Interviewer: The target is the Mth938-like domain-containing protein from Archaeoglobales: MRVESYSFGRIKINGKVYTNDVVVSQDRVINSSWWRKEGHNVHLEDIHEILNAKPEVVVFGTGSSGLMKVSKAVIDELKQRGIEVIQQPTSQAVQTFNRLVEEGKKVVLAAHLTC

The starting nanobody, numbered sequentially along its chain, is: QVQLVESGGGLVQAGGSLRLSCAASGLTVSSHRMAWFRRAPGKEREFVAAIAAVTGDTYYADSVKGRFTISRDHAKNTVSLQMNSLRPEDTAVYYCAALRKGLAGPPYIPENYDYWGQGTRVTVSA

Computed backbone of the complex, before any changes:
Amino acid sequence: MRVESYSFGRIKINGKVYTNDVVVSQDRVINSSWWRKEGHNVHLEDIHEILNAKPEVVVFGTGSSGLMKVSKAVIDELKQRGIEVIQQPTSQAVQTFNRLVEEGKKVVLAAHLTC
Amino acid sequence: QVQLVESGGGLVQAGGSLRLSCAASGLTVSSHRMAWFRRAPGKEREFVAAIAAVTGDTYYADSVKGRFTISRDHAKNTVSLQMNSLRPEDTAVYYCAALRKGLAGPPYIPENYDYWGQGTRVTVSA
Repeated sequence: MRVESYSFGRIKINGKVYTNDVVVSQDRVINSSWWRKEGHNVHLEDIHEILNAKPEVVVFGTGSSGLMKVSKAVIDELKQRGIEVIQQPTSQAVQTFNRLVEEGKKVVLAAHLTC
Repeated sequence: QVQLVESGGGLVQAGGSLRLSCAASGLTVSSHRMAWFRRAPGKEREFVAAIAAVTGDTYYADSVKGRFTISRDHAKNTVSLQMNSLRPEDTAVYYCAALRKGLAGPPYIPENYDYWGQGTRVTVSA
């Protein structure tokens, strides 16, 4: 998988454009409409698909303005499982994801596309 | 083909310091989770410290937090364990371990590591 472009509210992955938040692994788009009960807060109920993918690393794209927060409970759960966590504004997160995929890592990008 | 070789063990007085080194060949330490475990006589392997492959985040056993520091050197392809304020209960054989690329799992479980060194002995006298 490769993120080809990102702009506010829009991400292009392997030739396809998505306009909702996404969860994508090195191999596939896991969720093309990633919904959270609290839109700018990531809680344990929001990450089941990430946990099931069993990645080496998850990259949270926190939005164009960095407003999405990842709760301490999520950080602690991922750390307990030995999953590395990176949090970056989404423009930077997509670059990190592409680099890690190129390095052969098992990586998940969980990207908030707007604020 | 992967080889991990520990060095730097020895005899030291309580309160002293030692620095262990793990030289790797057949893998790149910056691409794999690296860890230190130890085995005291008559005991099972105990987790000491780990360093994450991508972020470099560190993990420590409660018994060594604040006294031990894990680090890596990309140019030398080594992982080190700086051990300060040593105690007699730190006496053990210390092992370097590595997780192969593409795997995850709790860092403190020895069965999650695929490659192991032969160990280096540390003795801390009272």

All structures and outcomes here come from computation, not from experiment.

How would you characterise the binding outcome of A53R in the binder?

Designer: Predicted binding is severely impaired. Ala53, in the binder's CDR2, hydrogen-bonds through its backbone to target Glu84. Arginine might seem suited to that acidic neighbour, but the mutant has no reliable pose, suggesting too little room.

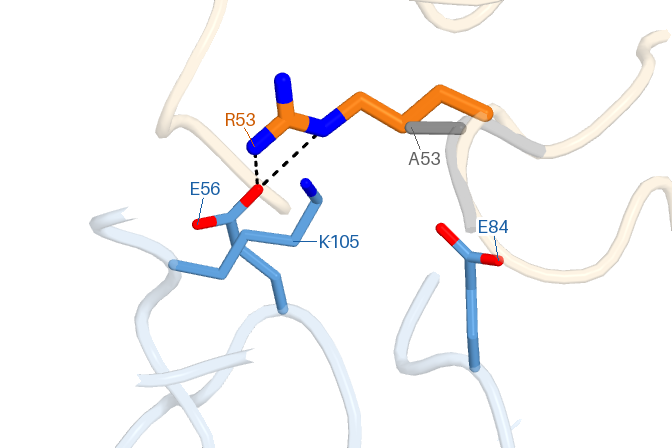
A53R, with the old side chain gray, the new one orange, and target Glu56, Glu84 and Lys105 blue. Only one of the repeated predictions is pictured each time, with dashes for its possible hydrogen bonds; the text follows the consensus of the predictions, so the two can differ.

Interviewer: Does A53H+V54R+G102E do anything to binding?

Designer: Yes, it greatly weakens predicted binding. Binder Ala53 and Val54 make backbone hydrogen bonds to target Glu84, and binder Gly102 to target Glu56. No convincing complex remains; crowding or charge repulsion could contribute.

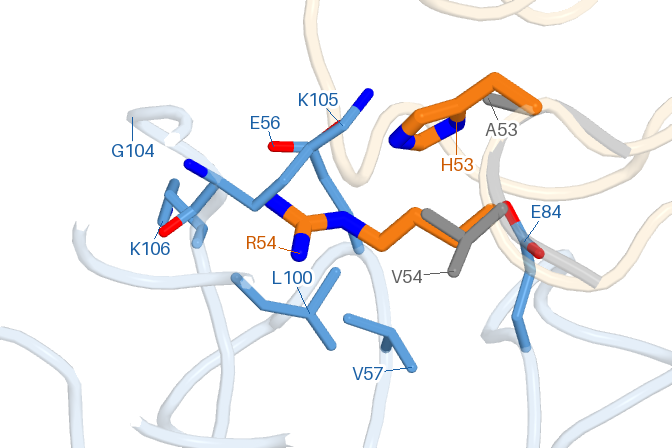
V54R and A53H overlaid on the earlier pose, near target Glu84, Leu100 and Lys105.

Interviewer: Is V54L+G105Y+Y108W a neutral change?

Designer: No, it's predicted to be very detrimental. Binder Gly105 shares a backbone hydrogen bond with target Arg81, and binder Tyr108 grazes target Gln80. All three side chains grow and the pose becomes uncertain, but none can be blamed individually.

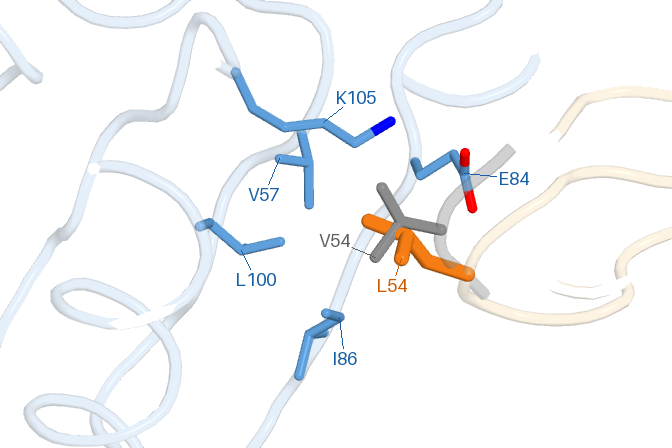
V54L beside target Glu84, Ile86 and Leu100.

Interviewer: What is the outcome of K101R?

Designer: Predicted binding is essentially unchanged. Lys101, in the binder's CDR3, brushes target Glu56, Glu103 and Lys105. Arginine keeps the charge and hydrogen-bonds to that Glu103's backbone without evident benefit, so lysine stays.

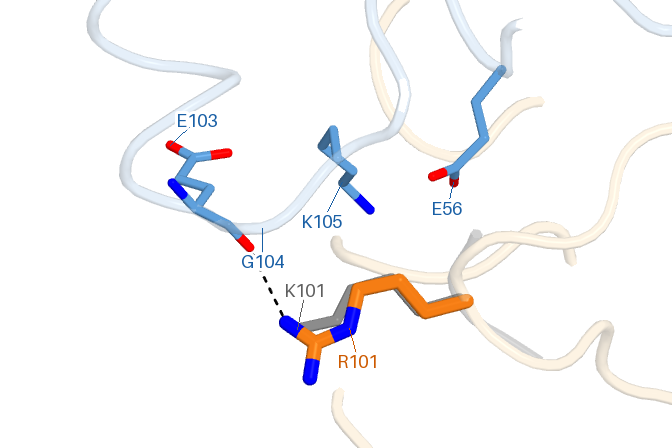
K101R with target Glu56, Glu103 and Lys105.

Interviewer: Does G102N affect binding at all?

Designer: Not really, it's modelled as neutral and isn't kept. Asparagine preserves glycine's hydrogen bond to target Glu56, presumably because that bond uses the binder's backbone.

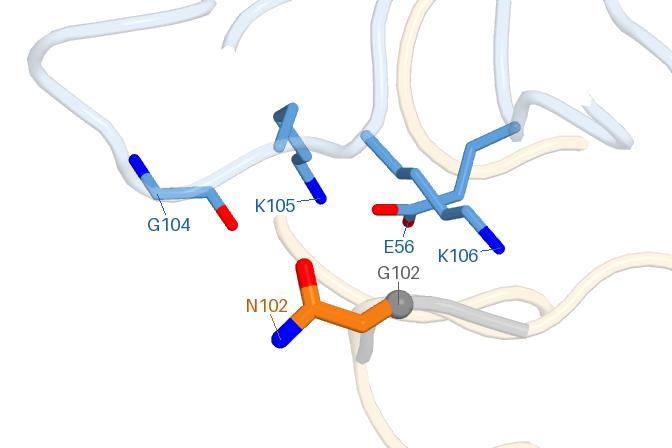
G102N with target Glu56, Lys105 and Lys106.

Interviewer: Is A53H+V54K+A104L neutral for binding?

Designer: No, the prediction is far worse. Binder Val54 rests against target Glu84 and Leu100, while binder Ala104 skims target loop residues including Pro55 and Ile83. The mutant cannot be placed reliably, perhaps because these spots suit small side chains.

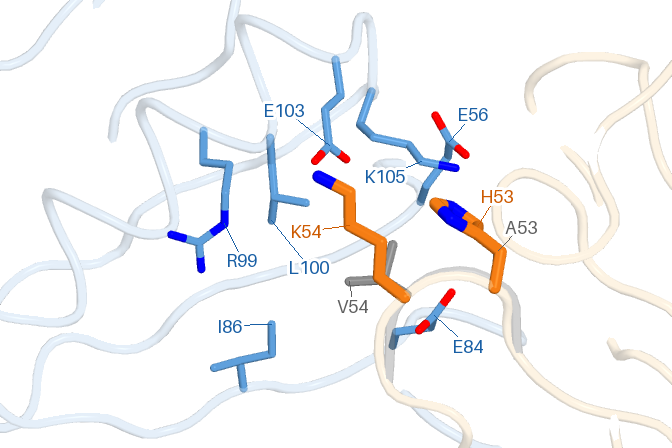
V54K and A53H overlaid on the earlier pose, near target Glu84, Ile86 and Leu100.

Interviewer: How does A52R fare?

Designer: Computed binding is badly impaired. Binder Ala52 sits against target Glu84, and with arginine no dependable pose emerges. As at binder position 53, size seems to outweigh complementary charge.

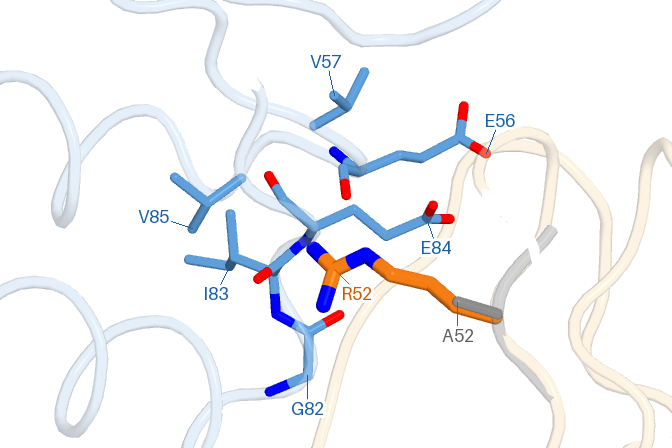
A52R overlaid on the earlier pose, near target Ile83, Glu84 and Val85.

Interviewer: Does L103R make any difference?

Designer: Yes, it sharply weakens predicted binding. Binder Leu103 only grazes target Glu56, yet arginine leaves the whole pose uncertain despite its opposite charge. That faint contact doesn't explain the loss.

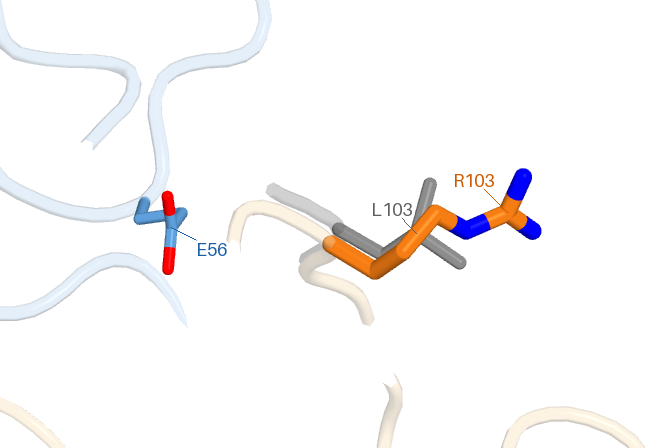
L103R overlaid on the earlier pose, near target Glu56.

Interviewer: Is V54R neutral on its own?

Designer: No, it's expected to be highly detrimental. Valine's packing against target Glu84 and Leu100 gives way to an uncertain complex. A long, charged side chain probably suits this partly hydrophobic patch poorly.

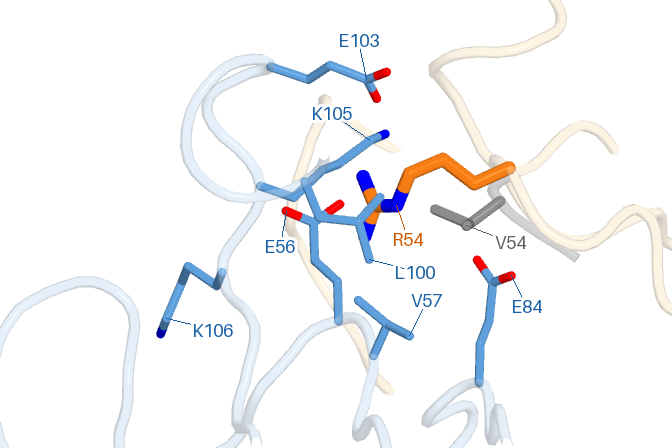
V54R overlaid on the earlier pose, near target Glu84, Leu100 and Lys105.

Interviewer: Characterise the outcome of R33Q+K101D+G105D.

Designer: Modelled binding is much poorer. Binder Arg33 and Lys101 touch the target only lightly, while binder Gly105 bonds to target Arg81. The mutant has no trustworthy pose. Its shift toward negative charge may matter, as may losing glycine's flexibility.

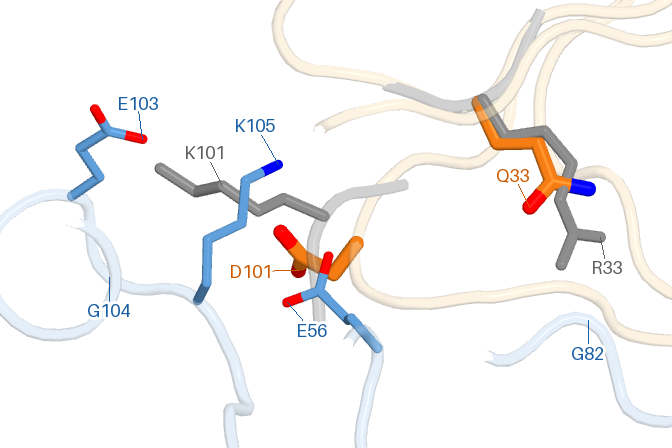
K101D and R33Q overlaid on the earlier pose, near target Glu56, Gly82 and Glu103.

Interviewer: Does T55Y+K101P+P106H change binding?

Designer: Yes, it's predicted to weaken it greatly. Binder Thr55 hydrogen-bonds to target Glu84 through both backbone and side chain and lies against target Ile86; binder Pro106 skims target Gln80 to Gly82. No clear pose survives. Tyrosine may misplace the hydroxyl, or the proline changes may reshape CDR3.

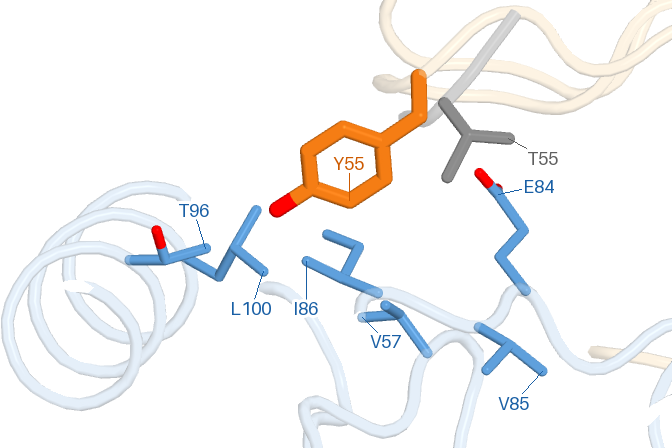
T55Y overlaid on the earlier pose, near target Glu84, Ile86 and Leu100.

Interviewer: Is L103Y a neutral change?

Designer: No, it's predicted to be beneficial, and this mutant replaces the starting nanobody as the best design so far. Like leucine, tyrosine merely brushes target Glu56, so the contacts don't explain the gain. Its uncharged ring may suit this spot better than arginine does.

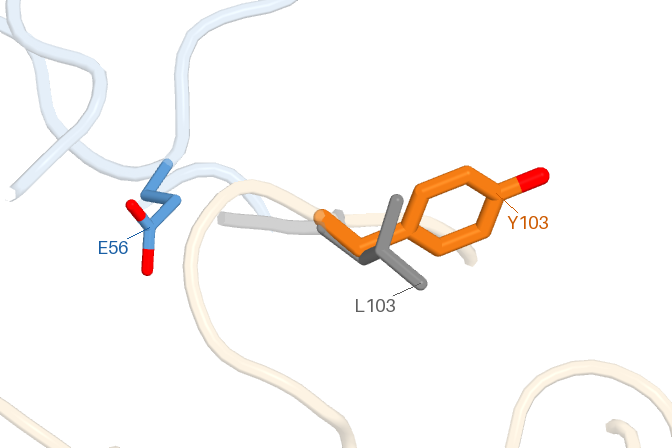
L103Y beside target Glu56.

Interviewer: With binder Tyr103 carried forward, what is the outcome of I109V?

Designer: Computed binding is about the same. Neither side chain at this CDR3 position touches the target steadily, so trimming a carbon apparently matters little. Isoleucine stays.

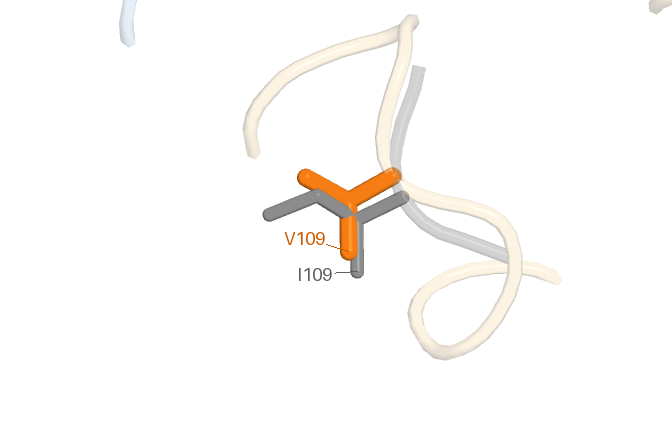
I109V, with no target residue close enough to draw.

Interviewer: Does G102Y+P106L+P107Y do anything to binding?

Designer: Yes, predicted binding is far weaker than for the best design so far. Binder Tyr102 trades glycine's backbone bond to target Glu56 for packing against target Glu56 and Lys106, plus a hydrogen bond to that lysine. Both prolines only skimmed the target; now binder Leu106 presses on target Gln80 and binder Tyr107 grazes target Lys79. Binder Gly105 also loses its bond to target Arg81. Replacing a glycine and two prolines may cost more in loop shape than the new packing repays.

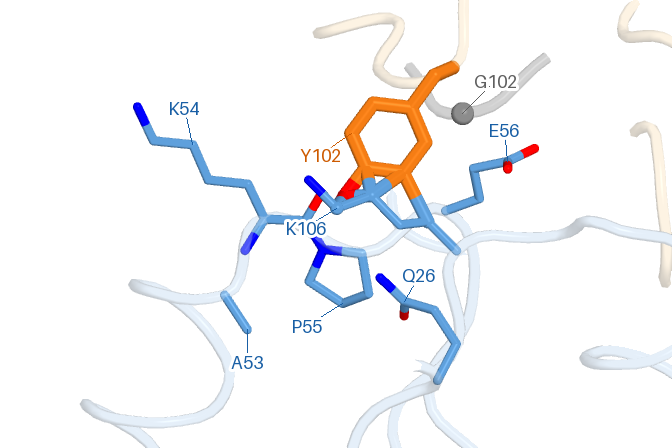
G102Y with target Lys54, Pro55, Glu56 and Lys106.

Interviewer: Is T28S neutral as far as binding goes?

Designer: Yes, neutral in the prediction, and it isn't kept. Threonine and serine are both small and polar, and neither makes lasting target contact from this CDR1 position.

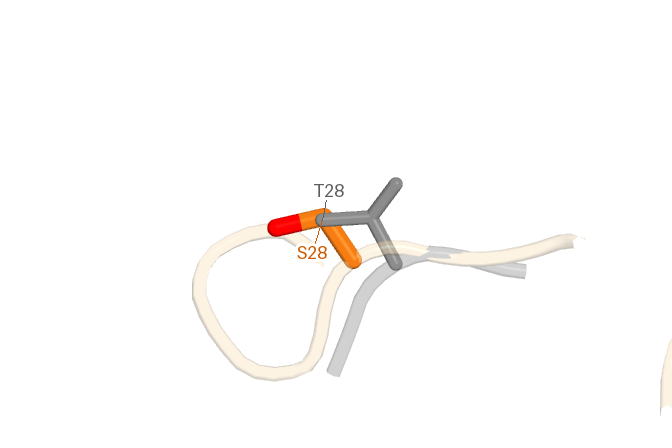
T28S, with no target residue near enough to show.

Interviewer: How would you characterise D57S+L99G+I109V?

Designer: Predicted binding is greatly improved, and all three mutations are kept. In the best design so far, binder Asp57 forms a salt bridge with target Lys79, whereas serine makes no steady contact. Binder positions 99 and 109 have none before or after.

The gains appear elsewhere: the backbone of binder Thr58 hydrogen-bonds to target Lys79, and binder Tyr103 settles against target Lys54 and Pro55, although binder Gly105 loses its bond to target Arg81. The smaller side chains may let the loops reseat. I109V alone looks neutral, but no single mutation can take the credit.

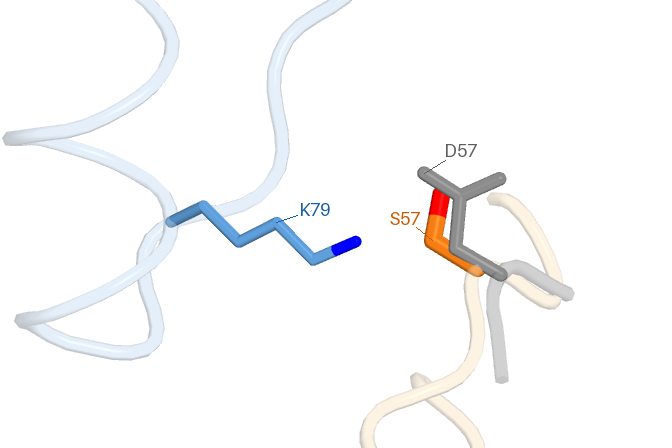
D57S beside target Lys79.

Interviewer: Which design is best overall?

Designer: The one carrying D57S+L99G+L103Y+I109V, which has a confidently modelled interface and is predicted to bind far better than the start: QVQLVESGGGLVQAGGSLRLSCAASGLTVSSHRMAWFRRAPGKEREFVAAIAAVTGSTYYADSVKGRFTISRDHAKNTVSLQMNSLRPEDTAVYYCAAGRKGYAGPPYVPENYDYWGQGTRVTVSA

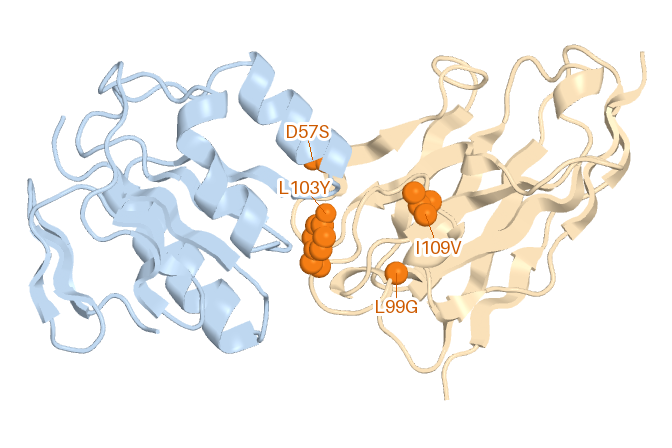
The final complex, with the target pale blue, the binder pale orange and side chains that differ from the start as orange spheres.

Interviewer: What does this target want from a binder?

Designer: The predictions favor a compact CDR2 against the target strand bearing Glu84. Binder Ala52, Val54 and Thr55 all pack against that glutamate, the latter two adding hydrogen bonds. That suggests a tiny side chain at 52 and neighbouring 53, a compact hydrophobic one at 54, and a small hydroxyl-bearing one at 55. Around this core, binder Ser31 and Thr58 offer backbone bonds to target Lys105 and Lys79 respectively, and aromatic binder Tyr59 lies against that Lys79.

In CDR3, they favor tyrosine at 103, which in the final complex packs against target Lys54, Pro55 and Ile83 and hydrogen-bonds to the backbone of target Arg81. Binder Pro106 rests on the same arginine. Binder Ser57, Gly99 and Val109 are favored as a set, despite making no steady contact.

Avoid arginine at binder positions 52, 53, 54 and 103, however inviting the nearby glutamates look. Be wary too of replacing CDR3's Gly105 or its prolines, though that evidence comes only from combined mutations.